# Edits to a nanobody against ribosomal protein uL24

The target is uL24 from Bacillota, a protein of the large ribosomal subunit. The binder is a nanobody, a single antibody domain with three binding loops (CDR1, CDR2 and CDR3), numbered here sequentially along its chain.

Target sequence: MAVLHYKKGDEVVVLSGKDKGRHGKIQKVLPKDNAVVIEGINLAKKHAKPTKANPQGGVIDKSLPMDISKVMVICSGCNKPTRIRRDRAVDGALVRICRHCGRTLD

Starting nanobody: QVQLQESGGGLVQAGGSLRLSCAASGSVISKNSVGWYRQAPGKQREFVAISWDGSTYYAGSVKGRFTISRDNAKNTVYLQMNSLEPEDTAVYYCNVLAGMVLYWGQGTQVTVSA

The predicted pose of the binder on its target:
Amino acid sequence: MAVLHYKKGDEVVVLSGKDKGRHGKIQKVLPKDNAVVIEGINLAKKHAKPTKANPQGGVIDKSLPMDISKVMVICSGCNKPTRIRRDRAVDGALVRICRHCGRTLD
Amino acid sequence: QVQLQESGGGLVQAGGSLRLSCAASGSVISKNSVGWYRQAPGKQREFVAISWDGSTYYAGSVKGRFTISRDNAKNTVYLQMNSLEPEDTAVYYCNVLAGMVLYWGQGTQVTVSA
């Protein structure tokens, strides 16, 4: 349910854990895991085999999934972390509303 | 509260270097998450680099060529850009998350000619 408030490309702040206070952009949303992957956050080291896309291979950093309870979206309108209210636009499309400033996030 | 001003952009030939500066209006650089993003014409704004508590992280497309750094005494964050390519052409923005507000600069244009 709450994971539906998050979309790829959202800017978020980390609220707890080792990355508390960092900001970053959501790379993907994992609804089944109630989690998001945020670029550069929750890093773990991974041994990558050489591939066409990454011929060097070796040890790389990988952003691991993070439970949505540990993050909050930053409103693009007021630039503050906010909880999201979902509502219907005039055309019936579901939109996300910043509870801080009332602007849509879509 | 916090105002950010980027500078150091301009026109440079491929293979060249530029150093961007992001000056903050207060003592907010030293203990906060700071980042560089960029937006090319007709594209979405994308992540470039972020610095937090002694750690740094770079987008794959710039890793090894770009370096983020800070000068806390000057309340300034830098982006050293080496081996520039035409694909690096964009408006570059800095940001800082301070006091639970994400502050953005107005941007500086970087143009890399072939």

The site on the target includes strand residues Val13, Arg22, His23, Leu43 and Ile74, flanked by loops carrying Glu39, Gly40, Asn79, Lys80 and Pro81. It offers a mixture of charges, hydrogen-bonding groups and nonpolar surface.

All structures and binding changes described here are computational predictions, not observations. Each candidate is made from the running best, initially the starting nanobody, and compared with it.

## Asn95 to Gly

Changing Asn95 to Gly in CDR3 makes predicted affinity much lower. The asparagine lies against target His23 and hydrogen-bonds to it. Glycine has no side chain for either job and makes the backbone more flexible. The candidate has no reliable bound structure, so these explanations are inferences.

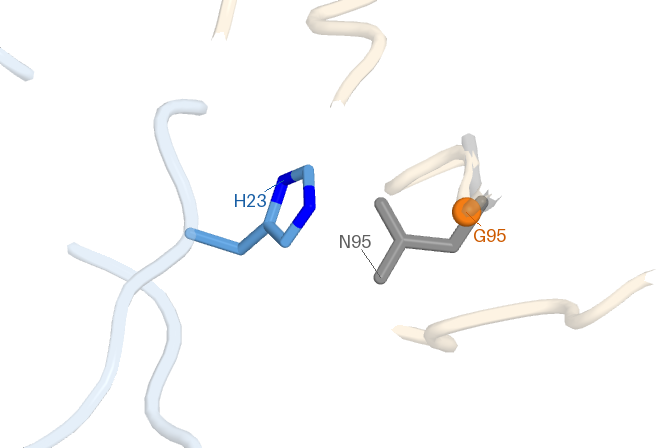
Asn95 to Gly, overlaid on the earlier pose near target His23, with the old side chain gray, the new residue orange and the target blue. In every panel, a dashed line is a polar contact in that particular model; some don't hold up in repeat predictions, and the text doesn't count them.

## Leu97 to Gln

With Leu97 changed to Gln in CDR3, the candidate ranks far worse. Leucine rests on target Val13 and His23, and the variant cannot be placed with confidence. Glutamine's amide is probably a poor match for a patch where it would give up water to face a valine.

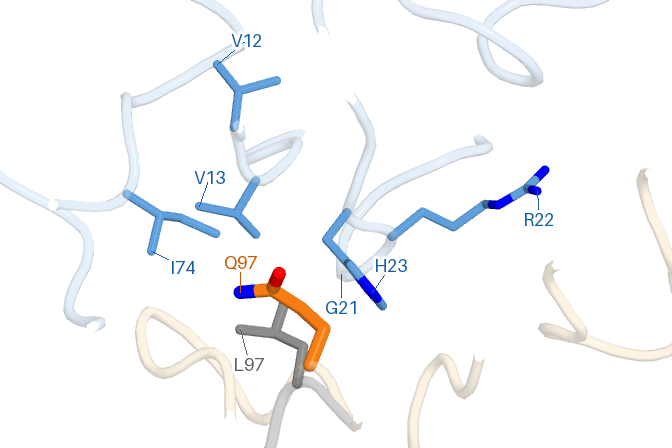
Leu97 to Gln, overlaid on the earlier pose near target Val13, His23 and Ile74.

## Leu102 to Ile

The CDR3 edit Leu102 to Ile is predicted to diminish binding sharply. Leucine touches target His23 and Ile74, while its backbone hydrogen-bonds to that of target Asn79. No dependable pose emerges for the variant. Isoleucine is equally nonpolar but branches closer to the backbone, which may disturb both the fit and that bond.

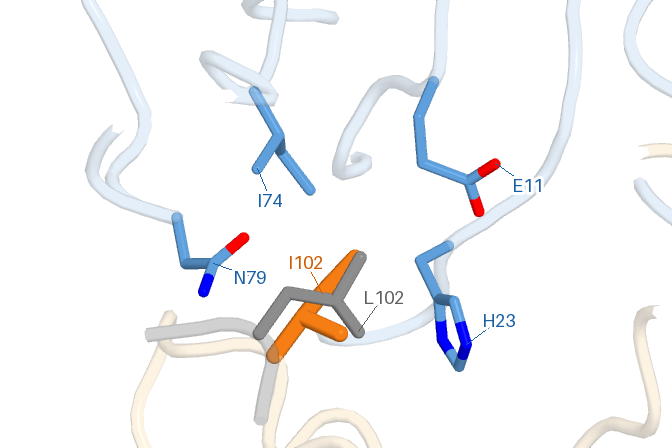
Leu102 to Ile, with target Glu11, His23, Ile74 and Asn79.

## Val101 to Pro

Replacing Val101 with Pro in CDR3 makes the modelled interaction much weaker. Valine leans on target Lys80, whereas proline's contacts are uncertain. Its ring restricts the backbone and could misalign the neighboring binder Leu102, which bonds to target Asn79.

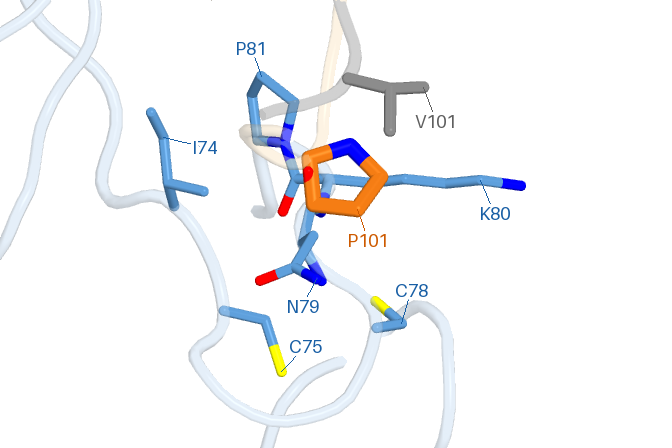
Val101 to Pro, overlaid on the earlier pose near target Asn79, Lys80 and Pro81.

## Tyr57 to Met

Tyr57 to Met, in CDR2, ranks far worse. The tyrosine spreads across target Glu39, Gly40 and Leu43, and the variant finds no convincing placement. A flexible methionine may be unable to cover this surface as a flat ring does.

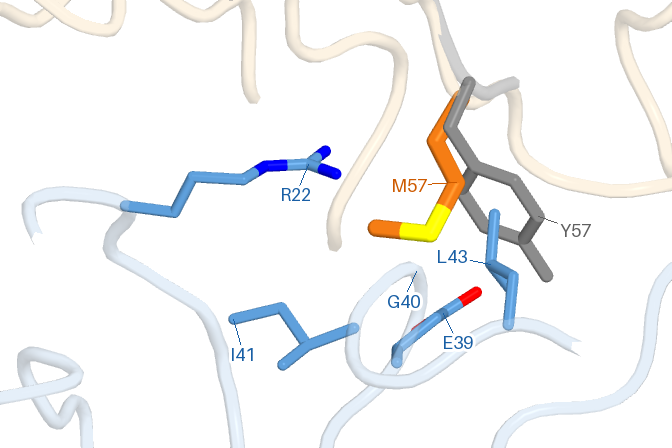
Tyr57 to Met, overlaid on the earlier pose near target Glu39, Gly40 and Leu43.

## Ser33 to Leu

Predicted affinity is far lower when Ser33 in CDR1 becomes Leu. Serine sits against target Arg22 and hydrogen-bonds to both the side chain and backbone of target His23. The variant's binding mode is unresolved, but leucine's side chain cannot form hydrogen bonds, a plausible handicap beside these polar groups.

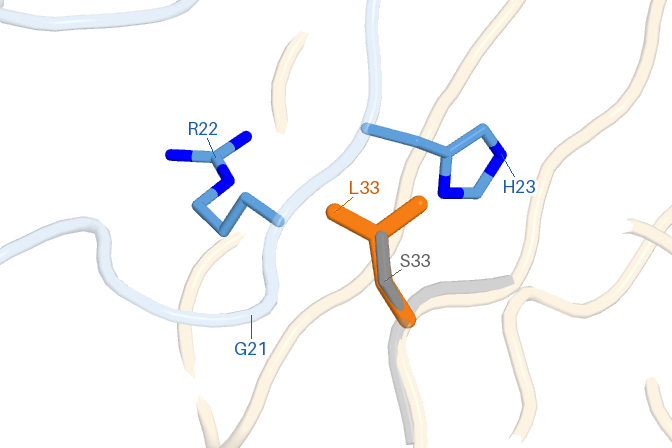
Ser33 to Leu, overlaid on the earlier pose near target Gly21, Arg22 and His23.

## Ser33 to Gln and Trp52 to Ala

Together, Ser33 to Gln and the CDR2 edit Trp52 to Ala greatly weaken the modelled interaction. Glutamine could in principle replace serine's bonds to target His23, while alanine removes the broad ring lying over target Gly21 and Arg22. No trustworthy complex results, and this pair alone cannot show which edit is responsible.

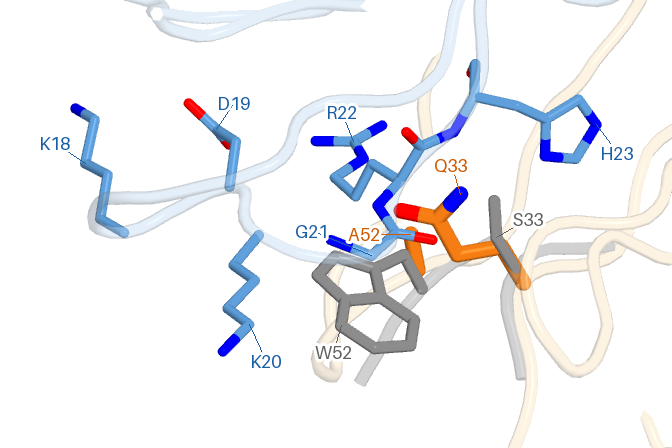
Ser33 to Gln and Trp52 to Ala, overlaid on the earlier pose near target Gly21, Arg22 and His23.

## Leu102 to Phe

The candidate carrying Leu102 to Phe ranks far worse. It has no secure pose in which to inspect the former contacts with target His23, Ile74 and Asn79. Since both an isomer and a larger ring fare badly here, leucine's particular shape seems to matter beyond its hydrophobicity.

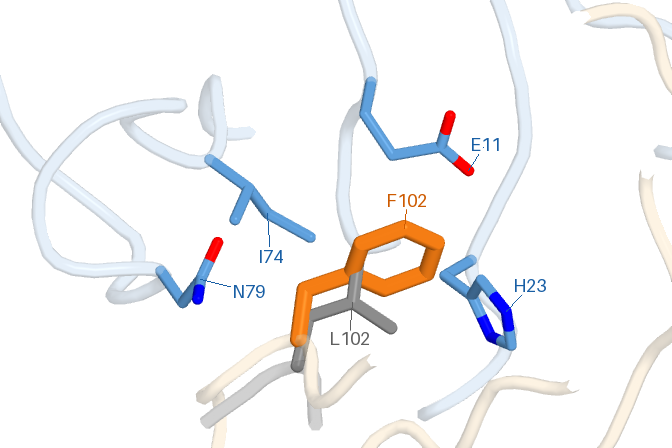
Leu102 to Phe, overlaid on the earlier pose near target His23, Ile74 and Asn79.

## Ser33 to Gly and Tyr57 to Trp

Combining Ser33 to Gly with Tyr57 to Trp is predicted to diminish binding greatly. Glycine removes the hydroxyl beside target His23, and tryptophan brings a larger ring to target Glu39, Gly40 and Leu43. Either could be costly, and the variant's placement is too uncertain to tell.

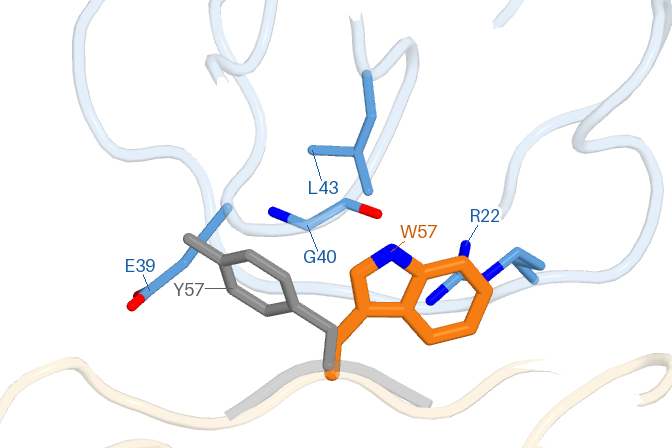
Tyr57 to Trp, overlaid on the earlier pose near target Glu39, Gly40 and Leu43.

## Ser33 to Tyr and Asn95 to Leu

With Ser33 to Tyr and Asn95 to Leu, predicted affinity is much lower. Both original residues hydrogen-bond to target His23. Tyrosine holds its hydroxyl much farther out on a rigid ring, and leucine has no polar group. The edits may strip the histidine of partners, though no credible pose is available to confirm this.

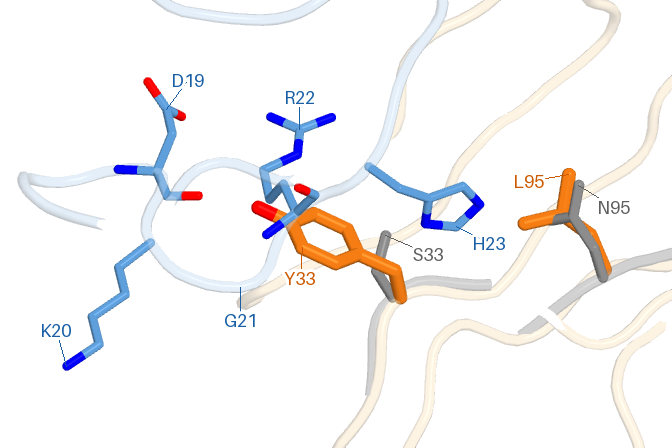
Ser33 to Tyr and Asn95 to Leu, overlaid on the earlier pose near target Arg22 and His23.

## Val34 to Leu and Leu97 to Phe

Val34 to Leu in CDR1, paired with Leu97 to Phe, ranks far worse. Val34 only grazes target His23, while Leu97 covers target Val13 and His23. The variant does not settle into a clear pose. Position 34 usually points into a nanobody's core, where extra bulk could shift the loops, but the two edits are not separated. The starting design is still the running best.

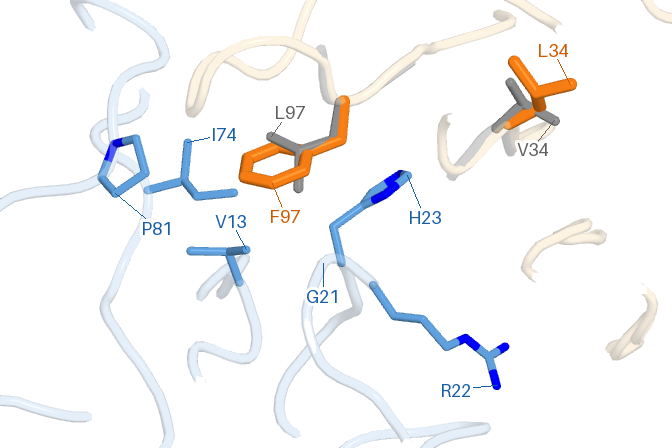
Val34 to Leu and Leu97 to Phe, overlaid on the earlier pose near target Val13, His23, Ile74 and Pro81.

## Ser30 to Gly

Changing Ser30 to Gly in CDR1 is predicted to boost binding. Neither residue makes lasting contact with the target, so the contacts do not explain the gain. Glycine may let the loop adopt a more suitable shape. This candidate becomes the running best.

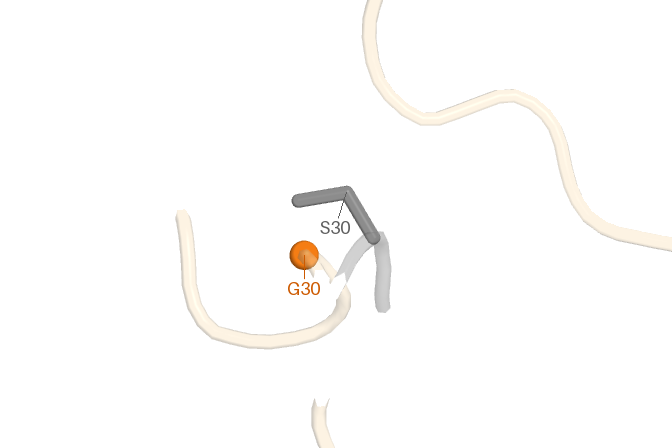
Ser30 to Gly, with no target residue near enough to be drawn.

## Ser33 to Gln and Leu97 to Phe

The modelled interaction gets stronger when Ser33 to Gln and Leu97 to Phe are made together. Glutamine keeps serine's hydrogen bonds to target His23 and adds one to target Arg22. Phenylalanine retains leucine's contacts with target Val13 and His23 and also reaches target Ile74 and Pro81, apparently covering more of the nonpolar patch.

Elsewhere, binder Trp52 gains contact with target Leu43, binder Tyr37 lets go of target Glu11, and binder Ile50 loses its close contact with target His23.

Neither edit can take sole credit. Each appeared earlier in a poorly ranked pair, which suggests that the partner edit, or the absence of Gly30, mattered there. Both are carried forward with Gly30 in the new running best.

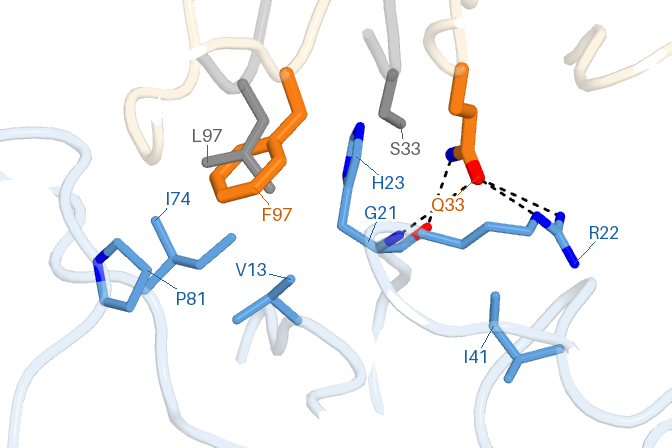
Ser33 to Gln and Leu97 to Phe, with target Val13, Arg22, His23, Ile74 and Pro81.

## Trp52 to Tyr and Val101 to Thr

Predicted affinity is lower with Trp52 to Tyr and Val101 to Thr. Tyrosine stays against target Arg22 and bonds to the backbone of target Lys20, but loses target Leu43. Threonine trades valine's nonpolar contact with target Lys80 for a hydrogen bond. Binder Gln33 also loses its bond to the side chain of target His23. The new bonds, which must compete with water, seem not to repay these losses.

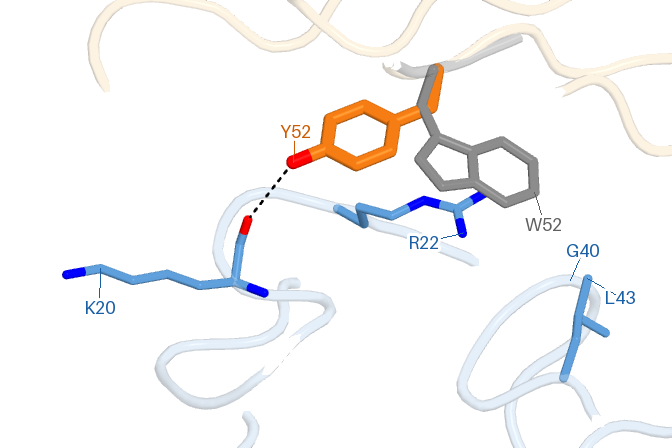
Trp52 to Tyr, with target Lys20, Arg22, Gly40 and Leu43.

## Tyr57 to Asn

Tyr57 to Asn makes the modelled interaction far weaker. In the running best, tyrosine spans target Glu39, Gly40, Leu43 and Asp61. Asparagine keeps only Leu43, and binder Trp52 loses its own contact with that residue. The ring therefore seems both to cover the target and to support its neighbor.

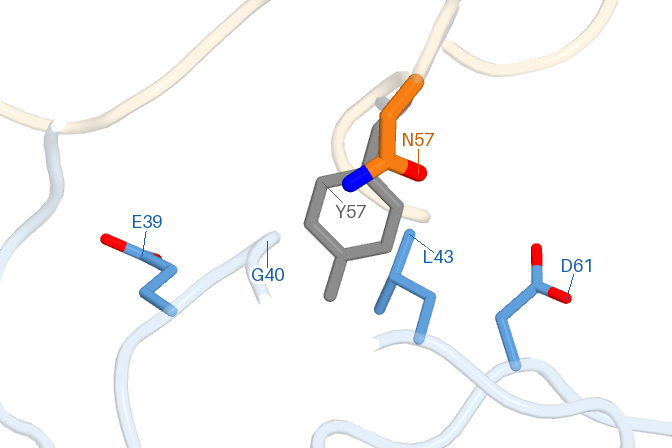
Tyr57 to Asn, with target Glu39, Gly40, Leu43 and Asp61.

## Trp52 to Ala

On its own, Trp52 to Ala ranks far worse. Tryptophan bridges target Arg22 and Leu43, a distance that a methyl group is unlikely to span, and the variant has no well-defined pose. Losing this ring may also account for the earlier result when the edit accompanied Gln33.

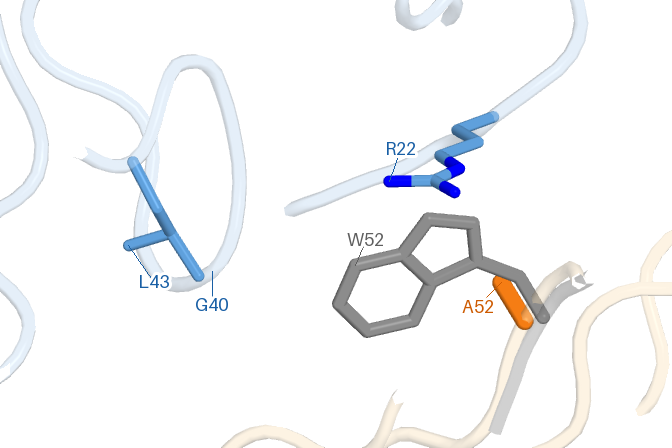
Trp52 to Ala, with target Arg22, Gly40 and Leu43.

## Ile50 to Glu and Phe97 to Trp

Ile50 to Glu in CDR2, together with Phe97 to Trp, is predicted to diminish binding severely. Ile50 only brushes target Arg22, while Phe97 lies among target Val13, His23, Ile74 and Pro81. Glutamate might bury an unpaired charge, or tryptophan might overfill the patch. Without a reliable structure, the cause stays open.

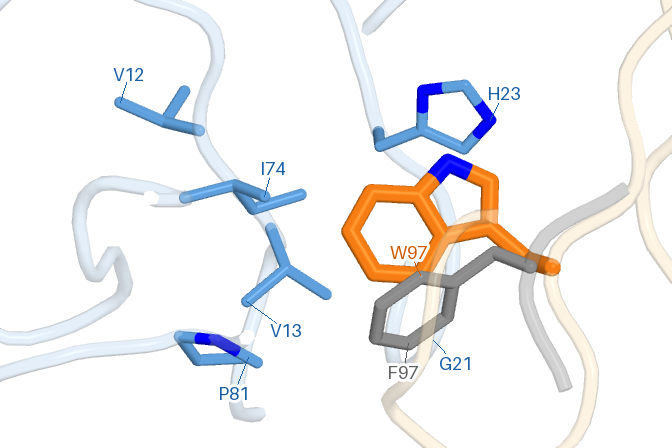
Phe97 to Trp, overlaid on the earlier pose near target Val13, His23, Ile74 and Pro81.

## Gln33 to Asp and Phe97 to Leu

Gln33 to Asp with Phe97 to Leu gives much lower predicted affinity. Aspartate forms a salt bridge with target Arg22 and keeps the bond to the backbone of target His23, but loses the bond to its side chain. Leucine retains target Val13 and His23 while giving up Ile74 and Pro81. Binder Tyr37 regains target Glu11 and touches target Lys25. The added contacts apparently cannot offset the losses, though each edit's share is unknown.

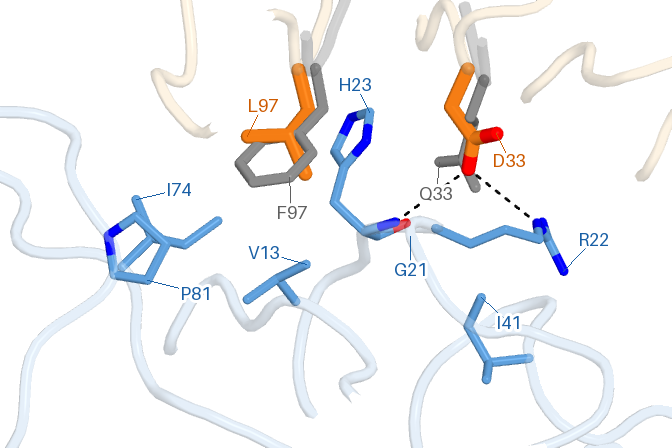
Gln33 to Asp and Phe97 to Leu, with target Val13, Arg22, His23, Ile74 and Pro81.

## The resulting design

The overall best carries Ser30 to Gly, Ser33 to Gln and Leu97 to Phe. It ranks far better than the start, and its predicted interface is moderately confident.

Final nanobody: QVQLQESGGGLVQAGGSLRLSCAASGSVIGKNQVGWYRQAPGKQREFVAISWDGSTYYAGSVKGRFTISRDNAKNTVYLQMNSLEPEDTAVYYCNVFAGMVLYWGQGTQVTVSA

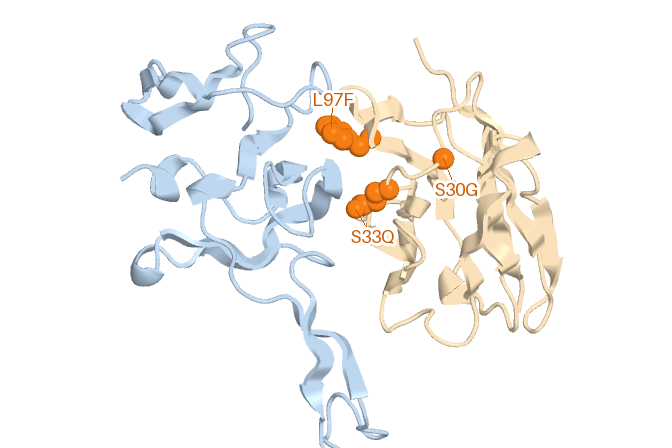
The whole final complex, with the target pale blue, the binder pale orange and the changed side chains as orange spheres.

## What this target wants from a binder

The predictions favor hydrogen bonding to target Arg22 and His23, surrounded by well-fitted nonpolar and aromatic side chains. Binder Gln33 supplies the bonds, and binder Phe97 covers target Val13, His23, Ile74 and Pro81. The evidence supports these two as a pair, alongside Gly30, whose benefit has no visible contact behind it.

In CDR2, the predictions favor Trp52 across target Arg22 and Leu43, and Tyr57 across target Glu39, Gly40, Leu43 and Asp61. In CDR3, they favor Leu102 against target His23 and Ile74, with its backbone bonded to target Asn79, and Val101 beside target Lys80. Binder Asn95 is also best kept, although it is not among the final design's main contacts. Binder Arg45, Phe47 and Met100 contact target Lys25, Glu39 and Pro81 respectively, but remain untested.

The predictions argue against removing the rings at binder positions 52 and 57, reshaping Leu102, or placing leucine at 33, glutamine at 97, glycine at 95 or proline at 101. They also caution against accepting a new hydrogen bond or salt bridge at the cost of nonpolar coverage and the bond to the side chain of target His23.